Student: The target is the ribonuclease P protein component from Salibacterium.

Its sequence is: MKKAYRIKKNHEFSRIFEKGRSSANRQFVIYVMDNSRNDYYRTGLTVSRKMGNAVTRNRIKRLLREVLRDIDSQIEVGRDYIIIARKPVADMDYAQIKKSLKHVMNVAGVLRKRDNHK

The starting minibinder is: SEEERKEFRNRIMKKMGKLVIKLMKLEENGEDDSELFEKIDEFIDKLLDILDNNINSPEVVKEVDETYDEIMSQ

Modelled complex:
């Protein structure tokens, strides 16, 4: 189901990098572009080659997708996101990744407040 | 001011986006083991350190701009 909402093509990445706004912490860089025609969001994930071989990078991407699934209800729709994992992510567990990804998304202002009231 | 600091951060983030695009193009061309690829990757890490430490001295800003221009001319 979620595969239909992934950004994979370089020209789409390029457009988001050029026209979107950006935020960062030590573990992630995130770019956000408005796409208000959609009532869903899309994500593109990239993992630096410094993180390891293809098997390792794919494991990290799967872990990031699991976190995104976990917080899905909190993520603003009508947006395209590119998430860049930095080298420290390779040494982090799920809880550390979730905390840091939520942090950078909160800095970017893309977490819905109704889901954050606890 | 903090407005000047915010503007410098935004300019650095814009430069990083363009650097990542250049990395992706090099990778697409099979040049992801080149000297240029490594230089860009290292420069991105340096830019992130600058952001994390809120460095905006005129000397660092000048060095960032010169390094960026050198890289993007290649």
């Amino acid at each position: 189901m979620k595969k239909a909402y992934r950004i994979k093509k370089n020209h789409e990445f390029s457009r988001i990098f050029e026209k979107g706004r950006s935020s960062a912490n030590r573990q992630f860089v995130i770019y956000v572009m408005d796409n208000s025609r959609n009532d869903y969001y899309r994500t593109g994930l990239t993992v630096s080659r410094k993180m390891g071989n293809a098997v390792t990078r794919n494991r990290i991407k799967r872990l990031l997708r699991e976190v995104l699934r976990d917080i899905d209800s909190q993520i603003e729709v009508g947006r395209d996101y590119i998430i860049i994992a930095r080298k420290p992510v390779a040494d982090m567990d799920y809880a550390q990744i979730k905390k840091s990804l939520k942090h950078v998304m909160n800095v970017a202002g893309v977490l819905r407040k109704r889901d954050n009231h606890k | 001011s903090e407005e000047e600091r915010k503007e410098f951060r935004n300019r650095i983030m814009k430069k990083m986006g363009k650097l990542v695009i250049k990395l992706m193009k090099l990778e697409e061309n099979g040049e992801d083991d080149s000297e240029l690829f490594e230089k860009i990757d290292e420069f991105i890490d340096k830019l992130l350190d600058i952001l994390d430490n809120n460095i905006n001295s005129p000397e660092v800003v000048k060095e960032v701009d010169e390094t960026y221009d050198e890289i993007m001319s290649q």

Tutor: Every structure and binding outcome here is predicted from a modelled interface, not measured.

Student: Say whether the binder swap E27Y raises binding.

Tutor: It doesn't; it lowers predicted binding. E27, in helix 1, only grazes the target's R49, and with tyrosine there the binder has no reliable placement. The bulky ring may be hard to accommodate. The starting design remains the baseline.

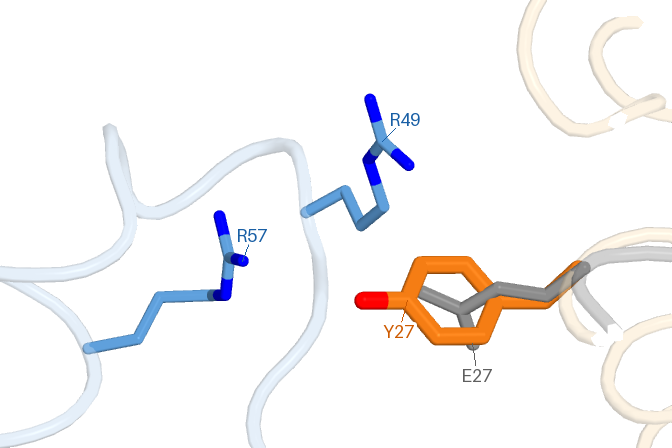
E27Y laid onto the earlier pose near target R49 and R57, with the old side chain gray, the new one orange and target residues blue. The close-ups each come from a single predicted structure, whose polar contacts are dashed; only those that persist from model to model count as bonds in the text.

Student: How does E28S alter the way the binder recognises the target?

Tutor: Predicted recognition is about the same, so E28 stays. Serine loses the hydrogen bond from helix 1 to the target's N10, while the binder's D41 gains one to the target's S48, which may compensate.

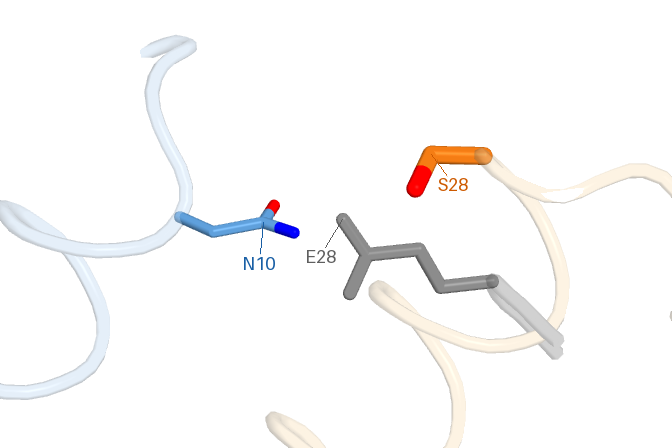
E28S beside target N10.

Student: What does D45E do to the strength of the complex?

Tutor: It strengthens the modelled complex greatly, and this variant becomes the baseline. D45, in helix 2, forms salt bridges with target K50 and R86, whereas the longer glutamate simply rests against K50. Elsewhere, binder K14 gains a hydrogen bond to the backbone of target E18, binder M16 meets target V29, and binder E38 pairs with target K50. The benefit may come from this wider resettling.

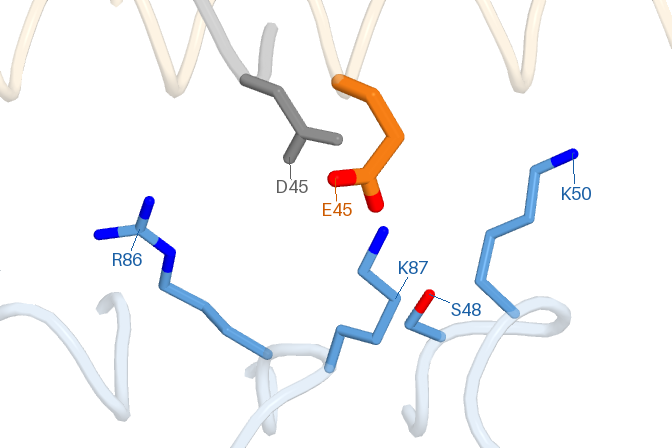
D45E among target S48, K50, R86 and K87.

Student: True or false: E38L strengthens binding to the target.

Tutor: False; predicted binding gets weaker. Uncharged leucine cannot keep the salt bridge from this helix 2 position to target K50, and it finds no lasting contact instead. Binder K14 also loses its bond to the backbone of target E18.

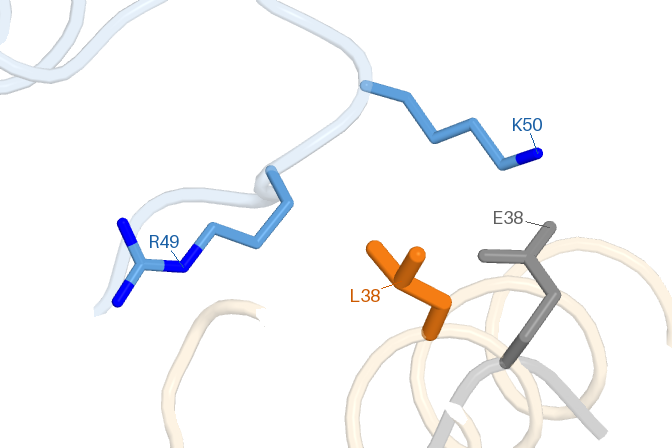
E38L near target R49 and K50.

Student: Say whether L48K raises binding.

Tutor: It doesn't; predicted binding falls sharply. L48, in helix 2, lies against the target's R86, and the lysine variant cannot be placed with confidence. A positive charge beside that arginine is probably repelled where a nonpolar side chain fits.

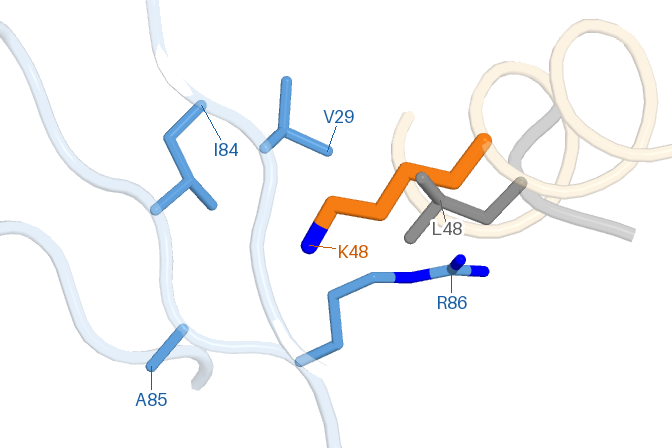
L48K with target V29, I84, A85 and R86.

Student: How does M16V alter recognition of the target?

Tutor: Modelled recognition is essentially unchanged, and M16 stays. This helix 1 methionine touches target V29, while the shorter valine only brushes target Y31. New salt bridges from binder E27 and D32 to target R49 may offset the lost packing.

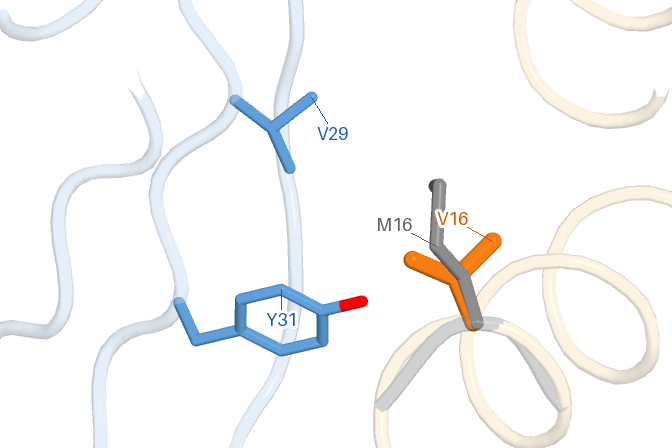
M16V beside target V29 and Y31.

Student: What does M13F do to the strength of the complex?

Tutor: It is predicted to strengthen it, and the swap joins D45E in the baseline. M13, in helix 1, contacts target S22 and hydrogen-bonds through its backbone to target Y31. Phenylalanine keeps both and also packs against the target's A24, V29 and Y31. Its broad ring seems to cover these strands better than a slender methionine.

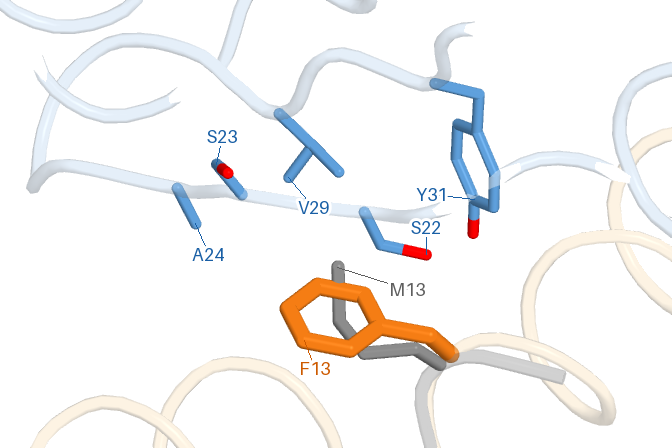
M13F with target S22, S23, A24, V29 and Y31.

Student: True or false: D33N strengthens binding to the target.

Tutor: False; computed binding is essentially unchanged. Neither residue makes a lasting target contact from this binder loop position, so its charge appears to matter little. D33 stays.

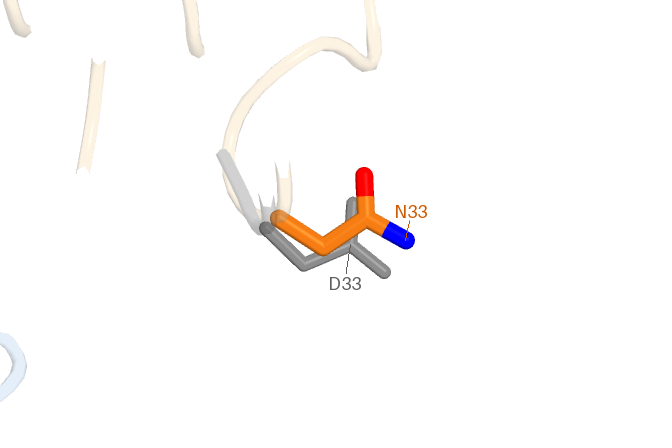
D33N, with no target residue close enough to draw.

Student: Say whether D52E raises binding.

Tutor: It doesn't; it lowers predicted binding greatly. Both acids, on helix 2, lie against target R26 and form a salt bridge with target R86, so the contacts don't explain the drop. The extra length may strain the fit.

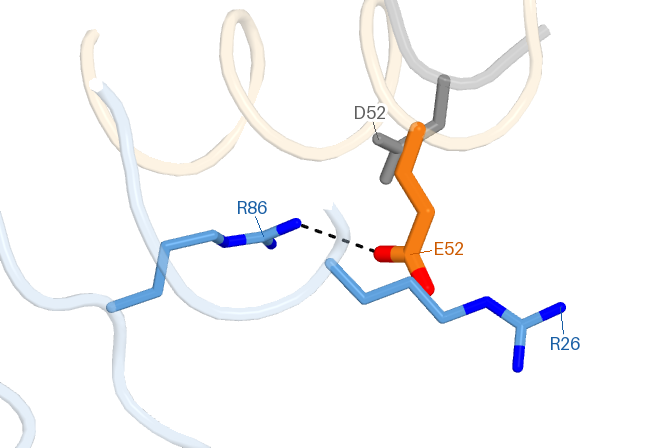
D52E beside target R26 and R86.

Student: How does F37A alter the way the binder recognises the target?

Tutor: Predicted recognition improves, and the swap enters the baseline. F37, in helix 2, presses on target R49, which alanine hardly reaches. However, binder L23 and D41 now pack against that arginine, and D41 forms a salt bridge with it. Removing the ring may let the arginine settle among better partners.

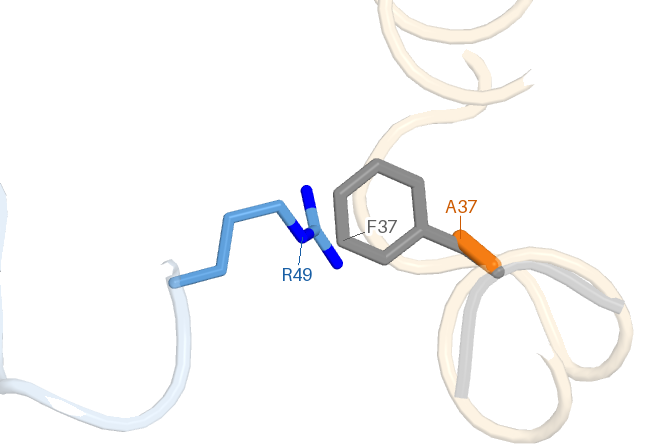
F37A beside target R49.

Student: What does E45N do to the strength of the complex?

Tutor: It weakens the modelled complex. In the current baseline, E45 reaches from helix 2 to hydrogen-bond with target S48, lean on target K50 and K87, and form a salt bridge with K87. The shorter, neutral asparagine only skims K50. Binder D41 also loses target R49, and binder F13 loses target S23. Since aspartate fares worse than glutamate too, reach probably matters here, perhaps along with charge.

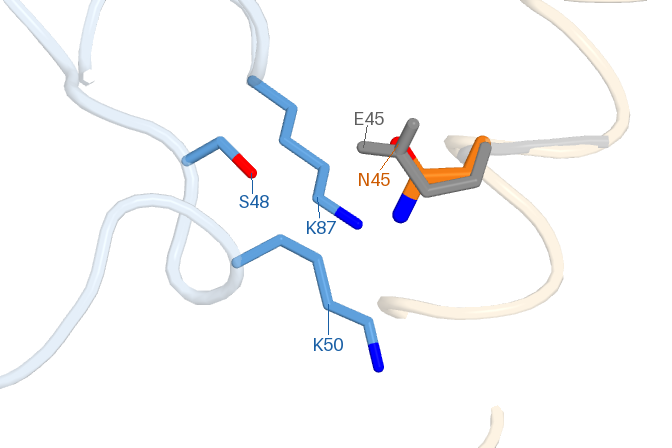
E45N among target S48, K50 and K87.

Student: True or false: D52Q strengthens binding to the target.

Tutor: False; predicted binding gets much weaker. Glutamine still touches target R26, but the aspartate's salt bridges to target R26 and R86 vanish. So do the links from binder K14 to the backbone of target G20 and from binder E45 to target K87. Taken with D52E, this suggests that this helix 2 site needs both a negative charge and a short side chain.

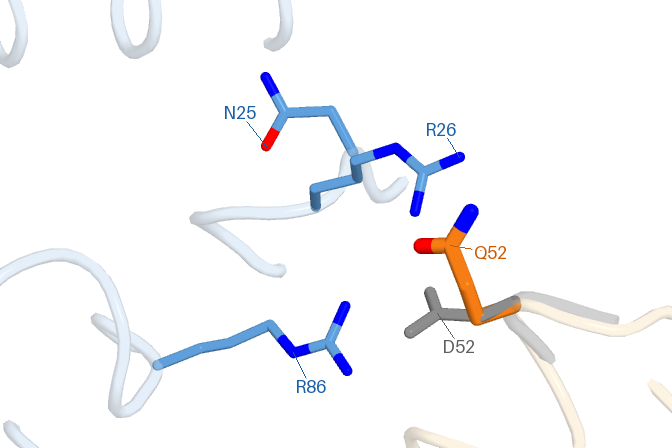
D52Q with target N25, R26 and R86.

Student: Say whether A37Q raises binding.

Tutor: It doesn't; expected binding is flat, and A37 stays. Glutamine restores packing from this helix 2 site onto target R49, but binder D32 loses its backbone hydrogen bond to that arginine. The gain from F37A therefore seems to reflect losing the ring more than a need for a tiny residue.

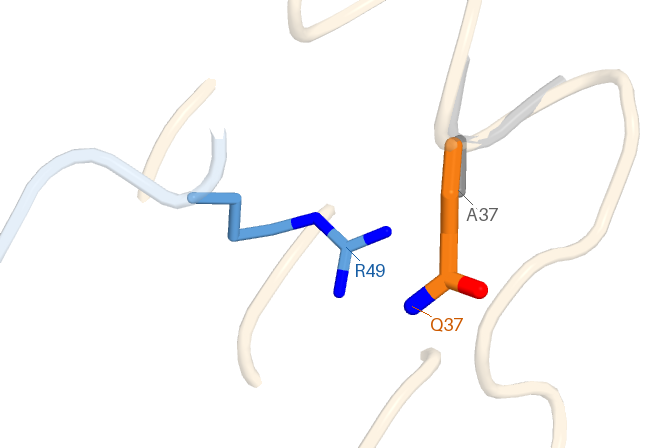
A37Q beside target R49.

Student: How does M16R alter recognition of the target?

Tutor: Predicted recognition worsens severely. M16 rests on target V29 from helix 1, and with arginine no dependable bound arrangement emerges. Valine is tolerated here, so the likely trouble is putting a long, charged side chain against a nonpolar patch.

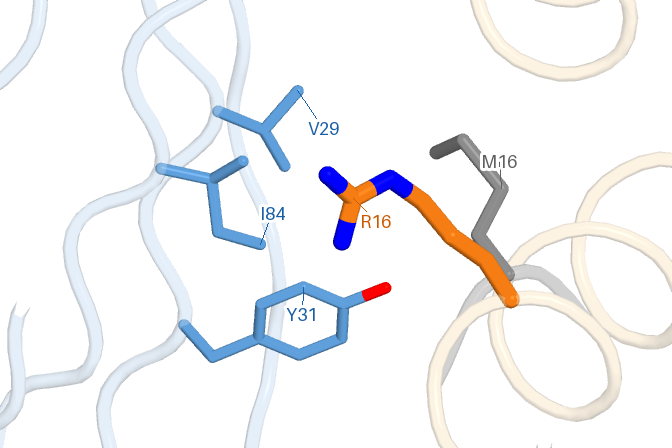
M16R with target V29, Y31 and I84.

Student: What does K14R do to the strength of the complex?

Tutor: Nothing notable in the prediction, so K14 stays. From helix 1, either residue lies along target E18 and hydrogen-bonds to the target backbone at E18 and G20. Both are long, positive hydrogen-bond donors, which probably makes them interchangeable here.

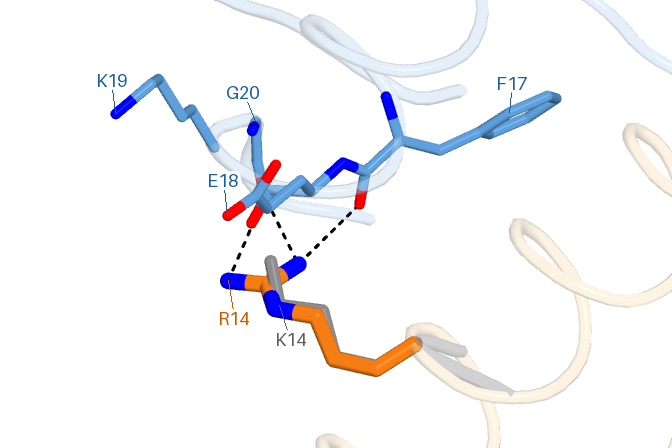
K14R near target F17, E18, K19 and G20.

Student: True or false: E27L strengthens binding to the target.

Tutor: False; modelled binding hardly moves, and E27 stays. In this baseline, the helix 1 glutamate forms a salt bridge with target R49, and leucine trades that for packing against the same residue. The charge seems dispensable, which fits the idea that the ring is the problem in E27Y.

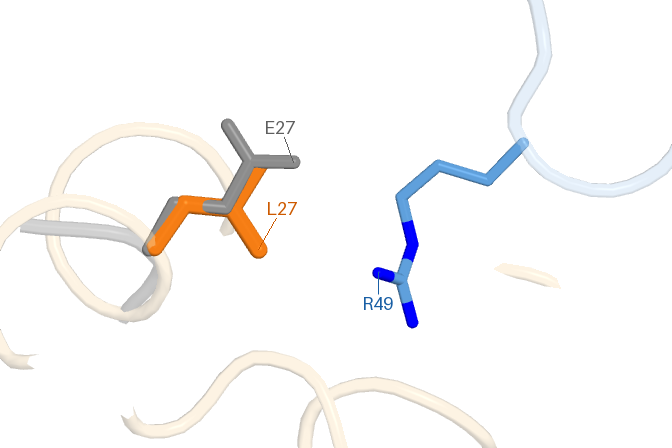
E27L beside target R49.

Student: Say whether L23Y raises binding.

Tutor: It doesn't; it lowers predicted binding. Leucine and tyrosine both sit against target R49 from helix 1, so the contacts leave the loss unexplained. As at binder positions 27 and 37, an aromatic ring may crowd that arginine.

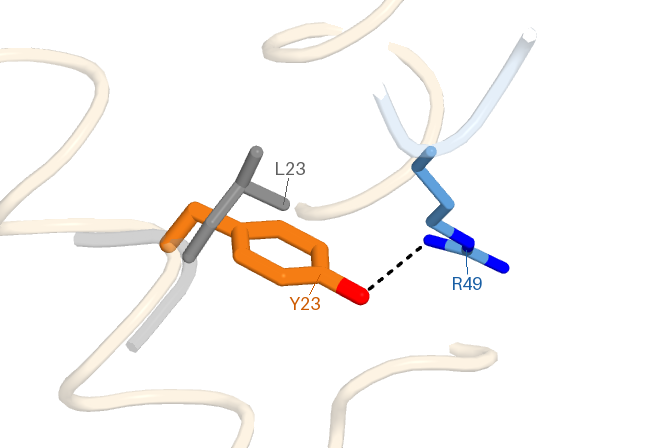
L23Y beside target R49.

Student: How does D32E alter the way the binder recognises the target?

Tutor: Computed recognition is about the same, so D32 stays. This loop residue hydrogen-bonds to target R49 through its backbone, which glutamate can do equally well. Binder E45 loses its salt bridge to target K87, at no evident cost.

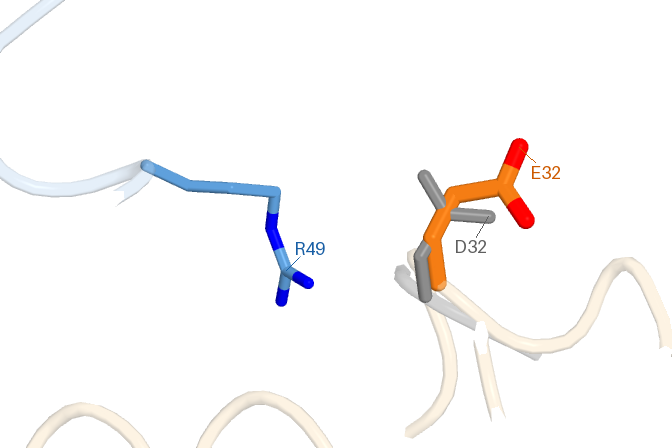
D32E beside target R49.

Student: Which design comes out best overall?

Tutor: The one carrying M13F/F37A/D45E. It is predicted to bind far better than the start, and its interface is modelled with confidence.

Its sequence is: SEEERKEFRNRIFKKMGKLVIKLMKLEENGEDDSELAEKIDEFIEKLLDILDNNINSPEVVKEVDETYDEIMSQ

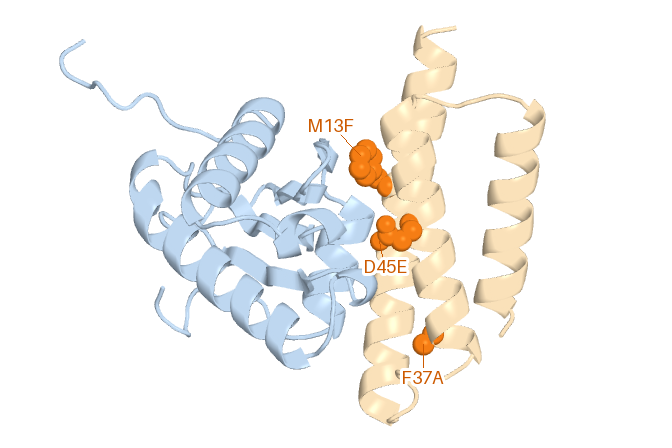
The whole final complex, with the target pale blue, the binder pale orange and the M13F/F37A/D45E side chains as orange spheres.

Student: What does this target want from a binder?

Tutor: On helix 1, the predictions favor a nonpolar face. Phenylalanine at binder position 13 covers the target's strands around A24, V29 and Y31, with methionine or valine at binder position 16. Binder V20, I21 and M24 extend that face onto the target helix bearing F13 and F17, although no variant tests them. Lysine or arginine at binder position 14 bonds to the target's backbone.

On helix 2, they favor acids of particular lengths facing the target's basic residues: binder E38 for target K50, D41 for target R49, the longer E45 near target S48, K50 and K87, and the short D52 for target R26 and R86. They also favor leucine at binder position 48, and alanine or glutamine at 37.

In the binder, the predictions argue against positive charges at 16 and 48, aromatic rings near target R49 at 23, 27 and 37, neutral replacements for the acids at 38, 45 and 52, and even the seemingly mild lengthening of D52 to glutamate.